Client: The target is the enamine deaminase RidA, from the Terrabacteria group.

Target sequence: MTTTVHTPDAVLPVGPFPQAVHAGEFLFISGTVPYDSVTEQVVPGGVEEQTAHVMGSIRAILEAAGATMDNLVKVTIHMKDVDDWHRMNAVYQTFFGEYKPARMTMQAPPPLGFLVDIDAIAHLPAE

Starting nanobody: QVQLVESGGGLVQPGGSLRLSCVASGFTFSSDTDFSIGWFRQAPGKEREGLSRISIGSTGSTSYSDSVKGRFTISRDNAKNTVYLQMNSLKPEDTAVYYCARLEYNTVTLELYFYWGQGTQVTVSS

Computed backbone of the complex, before any changes:
Amino acid sequence: MTTTVHTPDAVLPVGPFPQAVHAGEFLFISGTVPYDSVTEQVVPGGVEEQTAHVMGSIRAILEAAGATMDNLVKVTIHMKDVDDWHRMNAVYQTFFGEYKPARMTMQAPPPLGFLVDIDAIAHLPAE
Amino acid sequence: QVQLVESGGGLVQPGGSLRLSCVASGFTFSSDTDFSIGWFRQAPGKEREGLSRISIGSTGSTSYSDSVKGRFTISRDNAKNTVYLQMNSLKPEDTAVYYCARLEYNTVTLELYFYWGQGTQVTVSS
Repeated sequence: MTTTVHTPDAVLPVGPFPQAVHAGEFLFISGTVPYDSVTEQVVPGGVEEQTAHVMGSIRAILEAAGATMDNLVKVTIHMKDVDDWHRMNAVYQTFFGEYKPARMTMQAPPPLGFLVDIDAIAHLPAE
Repeated sequence: QVQLVESGGGLVQPGGSLRLSCVASGFTFSSDTDFSIGWFRQAPGKEREGLSRISIGSTGSTSYSDSVKGRFTISRDNAKNTVYLQMNSLKPEDTAVYYCARLEYNTVTLELYFYWGQGTQVTVSS
């Protein structure tokens, strides 16, 4: 059985995909971007602001599913410019305590000029 | 029927302030919380521009466009089914019809739907 997850506290979808899908013990979080459907703008600022916005959206999606950042097991990060690596990591790490999920990071330009685009998988033990 | 009604528009001098209200009917903010309310404007001959958004969900997250950030503030009063837009430091360029809209994501069709108010005129002129 699969279900979708939606919260107005995260970036709103502008395409034919949900914010996340819950399947079995896993939550699959869609590529999450620093965008606002009302203003139709990329979140202003540099990679720091955009990373914070994306990670804040992921946290809101997890909370809507009854989970926390500690449930993440995999994160995939696409960066427009890998020279922003240390700036992105400085913000990214503030969303975690000691435990951090497995991660893939690559330089690939996200759509519409975003500096970052992040998807994730969470493990949600049986309720 | 979902309806949104804007009010609070009018004529104001440059540098002045106005507060717009968006009152909802046909649903309540307390019982139907999986949506956002946005403020938009449209000046003659221009495309509709999105200005600000507030979630009606648990956190009340907000966003602002570059054109209004720092001058406009969105807020909500869930008990009154009302969203506000406080507009400060108004400029002639802010002259437009202002609309609020309910943004609703449909999990079956996977589409974002907009339910529009009828608009209120704001004119900034000396």

Consultant: Every structure, gain, loss and tie here is a computational estimate, not a measurement.

Client: The first candidate is Y105→R in the binder's CDR3. The tyrosine rests against target H6 and P13 and hydrogen-bonds to the backbone of F17. True or false: arginine would outperform it.

Consultant: False, it is predicted to do far worse, with no reliable bound arrangement. A flexible, charged chain probably cannot replace the ring's packing. The starting design remains the baseline.

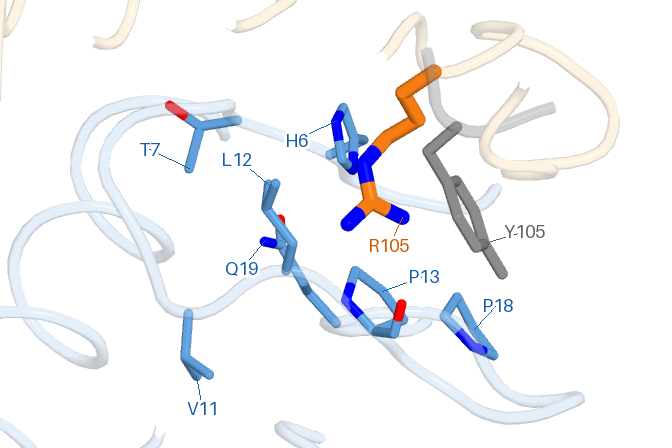
Y105→R overlaid on the earlier pose, with the old side chain gray, the new one orange, and target residues including H6 and P13 blue. Here and below, any dashes link polar atoms that lie close in one sampled model; a bond that most other predictions lack is treated as absent in the text.

Client: Binder L110, in CDR3, lies against target P16 and F17. Is L110→I predicted to be an improvement?

Consultant: No, a step backward, and the binder's placement becomes uncertain. Isoleucine is similarly hydrophobic but branches nearer the backbone, so shape probably matters here.

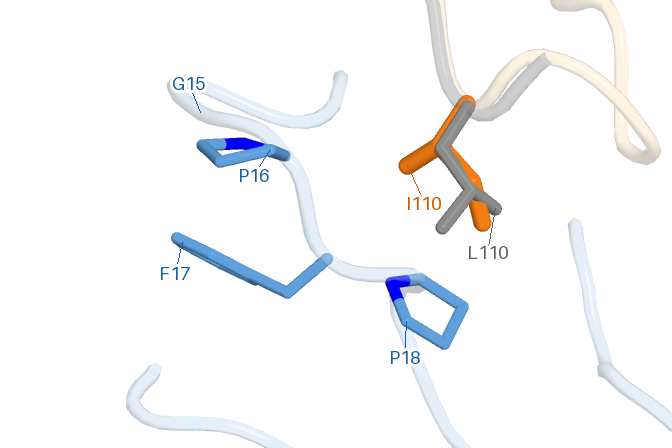
L110→I beside target G15, P16, F17 and P18.

Client: Binder T107, also in CDR3, contacts target H6. What does T107→P do to the strength of the complex?

Consultant: Nothing notable is predicted, so threonine stays. Proline only grazes target T4, and binder Y105 loses its hydrogen bond to target F17. That suggests Y105's ring matters more than this bond.

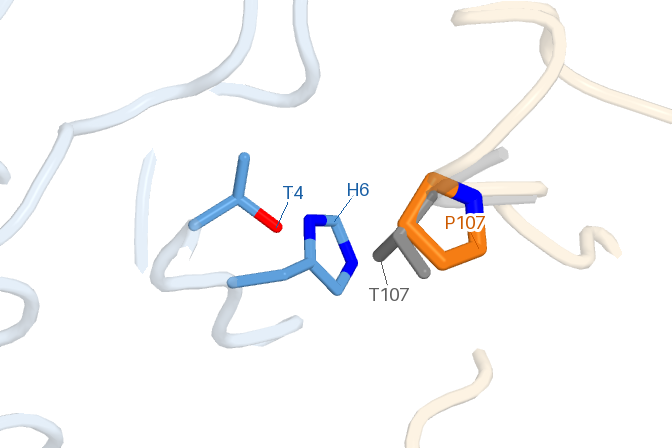
T107→P with target T4 and H6.

Client: Judge L103→Y, at a CDR3 leucine that sits against target V38. Does binding drop?

Consultant: Yes, predicted binding drops sharply, and no convincing complex emerges. The space beside V38 may suit leucine but be too tight for a rigid ring.

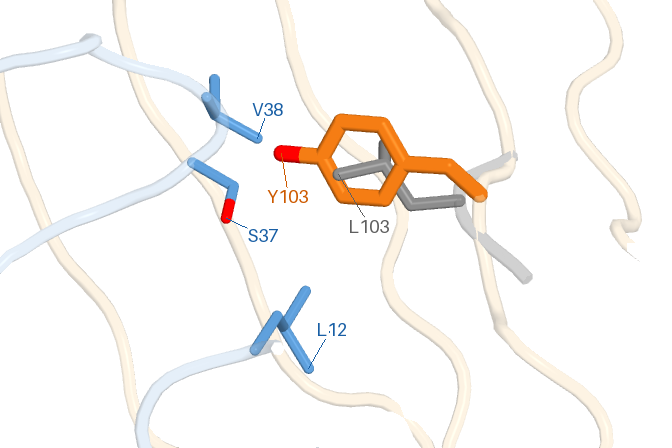
L103→Y overlaid on the earlier pose, near target L12, S37 and V38.

Client: Evaluate G60→D/Y105→R. Binder G60, in CDR2, just brushes target D9, while Y105 meets target H6, P13 and F17.

Consultant: It probably falls far below the baseline, and its position on the target is unresolved. Aspartate might repel D9, but Y105→R does comparable damage alone, so the effect of G60→D is unknown.

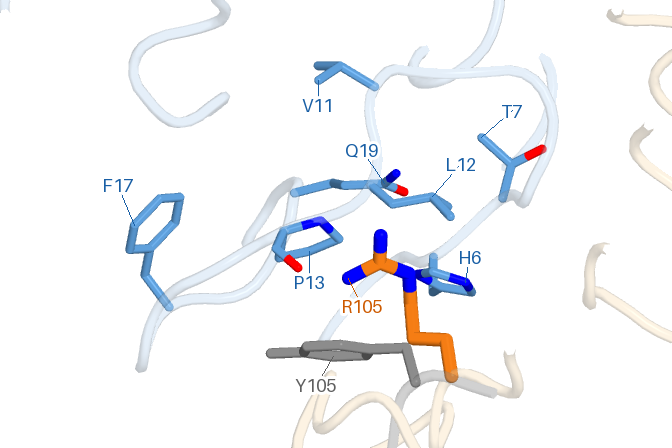
Y105→R from this pair, overlaid on the earlier pose near target H6, P13 and F17.

Client: Binder T33, in CDR1, hardly reaches target P8. Would T33→S bind any differently?

Consultant: Yes, more strongly in the prediction, and it becomes the baseline. Serine lacks threonine's methyl group and is just as marginal to P8, so the contacts don't explain the gain.

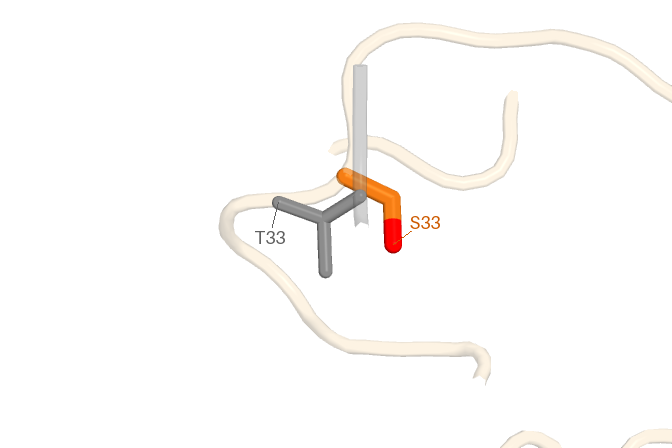
T33→S, with no target residue near enough to show.

Client: Next is F35→W/G38→M in CDR1. Binder F35 skims target P8, and binder G38 skims target V38. True or false: this beats the baseline.

Consultant: False, it is expected to bind far more weakly, with no dependable pose. Both mutations add bulk that could crowd the interface or the nanobody's own fold, but neither can be singled out.

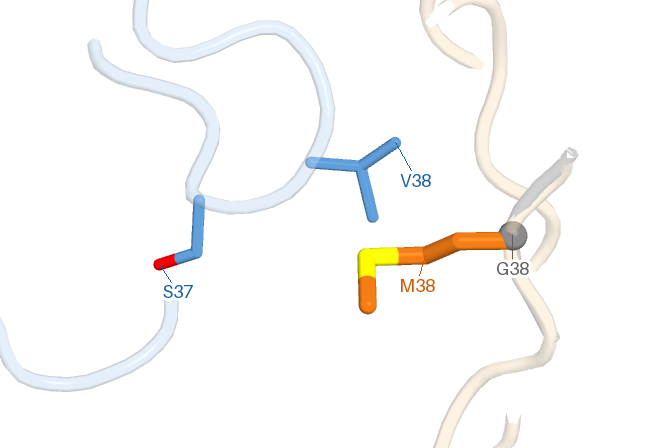
G38→M overlaid on the earlier pose, beside target S37 and V38.

Client: Binder T59, in CDR2, leans on target D9 and hydrogen-bonds to it through both backbone and side chain. Is T59→Y a predicted improvement?

Consultant: Yes, and it joins T33→S in the baseline. Tyrosine keeps the backbone bond and packing with D9, and adds packing and a hydrogen bond with E63 on a target helix. Binder S61 gains bonds to D9 and binder S55 bonds to the backbone of target P8, while binder S58 loses a side-chain bond to D9. The longer reach and rearranged bonding probably both help.

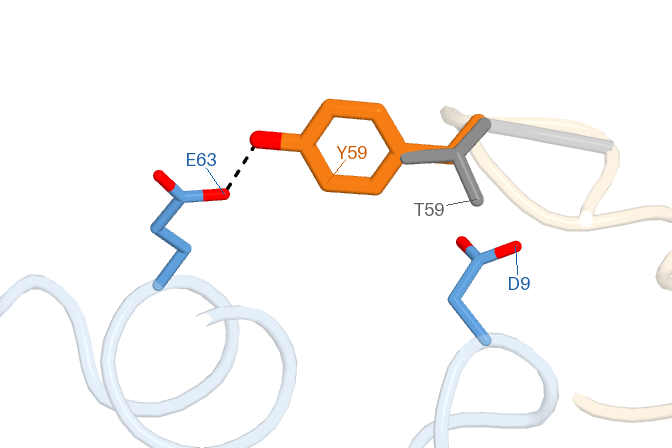
T59→Y with target D9 and E63.

Client: Binder S33 still only grazes target P8. What does reverting it, S33→T, do to the complex now?

Consultant: It is predicted to weaken it, so serine stays. Threonine remains peripheral, but binder S55 loses its bond to the P8 backbone. Serine wins in both backgrounds, perhaps through an indirect effect on loop shape.

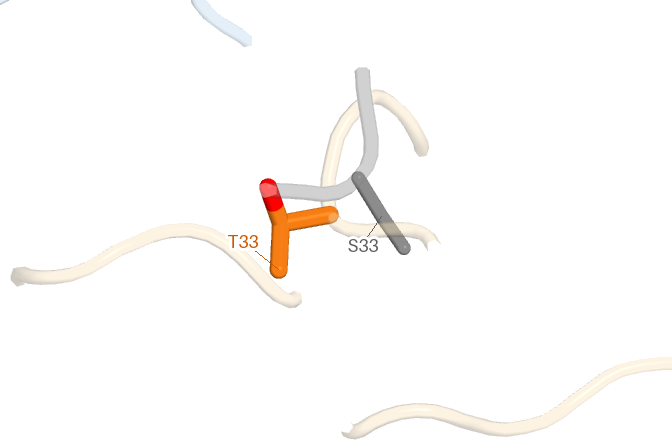
S33→T, with no target residue close enough to draw.

Client: Judge F35→Y, where the binder's phenylalanine makes only glancing contact with target P8. Does binding drop?

Consultant: Yes, computed binding drops. Tyrosine engages P8 no more closely. Binder T107 gains packing against target H6, while binder S55 loses its bond to P8. The added hydroxyl may nudge neighbouring loops.

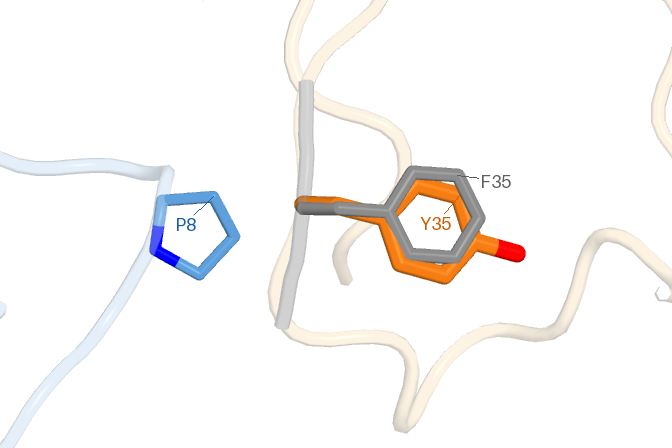
F35→Y near target P8.

Client: Evaluate S36→T. This CDR1 serine also sits at the fringe of target P8.

Consultant: It probably underperforms the baseline by a wide margin. Threonine still scarcely meets P8, but binder R53 and S55 lose their bonds to the P8 backbone, and binder S58 loses its backbone bond to target D9. The extra methyl may push CDR2 out of position.

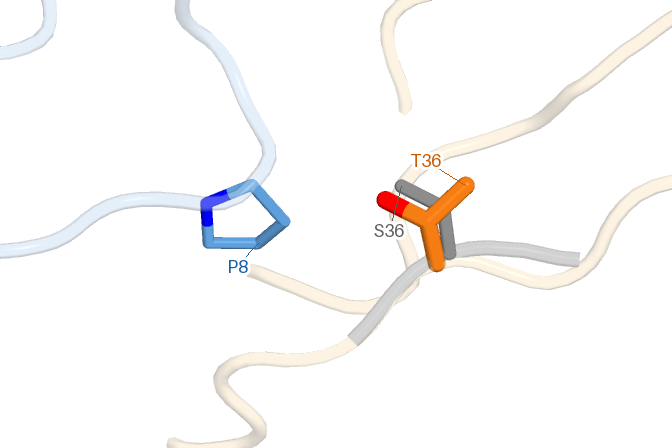
S36→T near target P8.

Client: Would F35→L/S58→R bind any differently? Binder F35 brushes target P8, and S58, in CDR2, bonds to target D9 through its backbone.

Consultant: Yes, it is predicted to bind more strongly, and both mutations enter the baseline. Each new residue keeps its predecessor's contact. Binder S55 loses its bond to P8 here too, so that bond seems dispensable. Arginine may complement the acidic surroundings, or leucine may fit CDR1 better, but the contacts don't settle which helps.

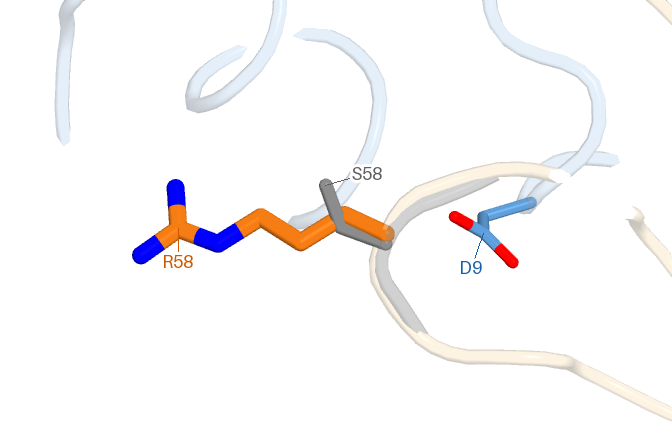
S58→R beside target D9.

Client: Binder S61, in CDR2, touches target D9 and bonds to it through backbone and side chain. True or false: S61→I would outperform the baseline.

Consultant: False, the prediction is a tie, and serine stays. Isoleucine lies against D9 without those bonds. Binder G60 also loses its backbone bond to D9, binder S55 its packing on D9, and binder Y59 its packing on target E63. Nonpolar contact may compensate, though the tie is hard to explain from these losses.

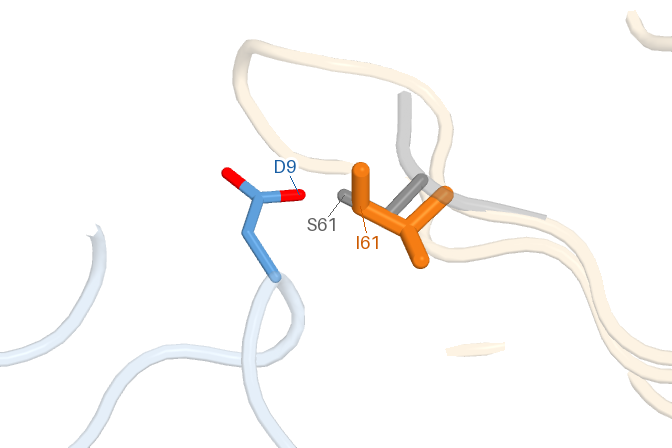
S61→I beside target D9.

Client: In CDR2, S55 nestles against target P8 and D9 and hydrogen-bonds to D9, as does the backbone of binder R58. Is S55→Y/R58→N predicted to be an improvement?

Consultant: No, a large step backward, with no trustworthy placement on the target. Tyrosine may overfill serine's snug site, and asparagine removes a possibly useful charge. Their effects can't be separated.

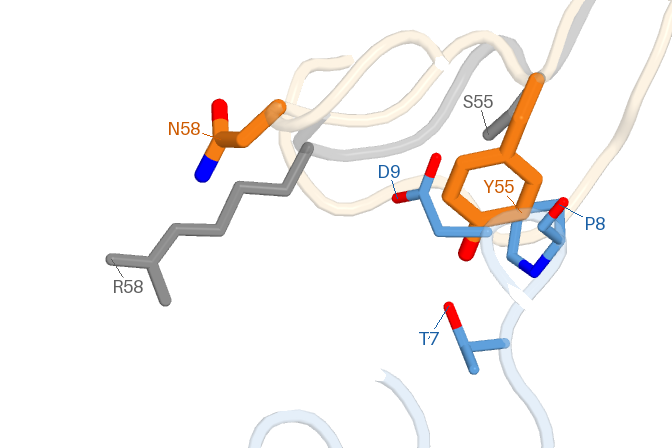
S55→Y/R58→N overlaid on the earlier pose, near target T7, P8 and D9.

Client: Binder G57, in CDR2, lightly touches target P8 and D9. What does G57→K do to the complex?

Consultant: It is predicted to weaken it greatly, so glycine stays. Yet lysine packs against P8, binder R58 gains a salt bridge to target E63, and binder Y59 reaches target A60. These added contacts don't explain the loss. The loop may need a backbone shape that glycine adopts more easily.

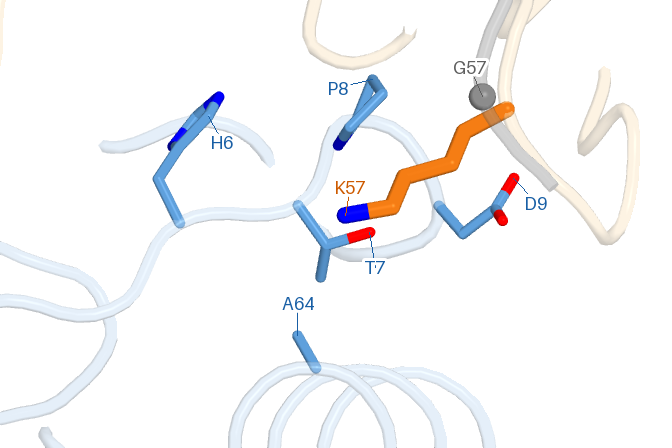
G57→K among target H6, T7, P8, D9 and A64.

Client: Which candidate comes out best overall?

Consultant: The one carrying T33→S/F35→L/S58→R/T59→Y. It is predicted to bind far better than the start, with moderate confidence in the modelled interface.

Its sequence: QVQLVESGGGLVQPGGSLRLSCVASGFTFSSDSDLSIGWFRQAPGKEREGLSRISIGRYGSTSYSDSVKGRFTISRDNAKNTVYLQMNSLKPEDTAVYYCARLEYNTVTLELYFYWGQGTQVTVSS

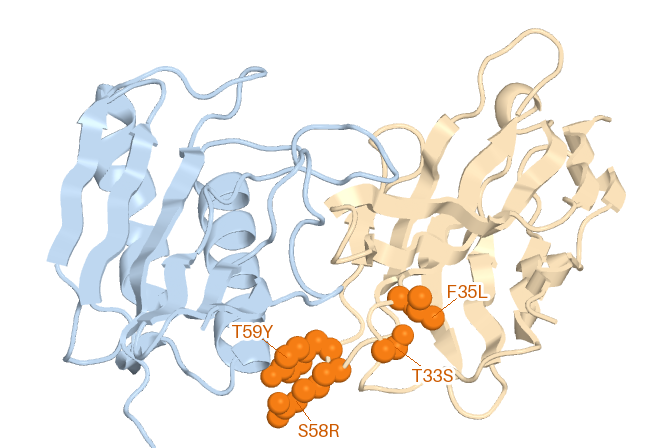
The whole final complex, with the target pale blue, the binder pale orange, and side chains that differ from the start as orange spheres.

Client: What does this target want from a binder?

Consultant: The predictions favor a CDR2 that surrounds target D9 with hydrogen bonds, from the S55 and S61 side chains and the backbone of residues 58 to 61. They prefer tyrosine at binder position 59, where it reaches target E63. Binder R53 bonds to the backbone of target P8 and forms a salt bridge with target D36. Framework F40, S63, S65 and D66 meet target V38, D36, T39 and Q41 respectively, though no candidate varies these or R53.

In CDR3 they favor well-fitted hydrophobic side chains: Y105 against target H6 and P13, L103 against target V38, and L110 against target P16, with the unvaried L112 covering target L12. Elsewhere in the binder, they prefer serine at 33 and 36, glycine at 57, and L35 with R58 as a pair, while tolerating proline at 107 and isoleucine at 61.

They disfavor arginine at binder position 105, tyrosine at 35 or 103, isoleucine at 110, threonine at 33 or 36, and lysine at 57. Bulky residues at 38 and 55 are suspect too, though that evidence comes only from paired mutations.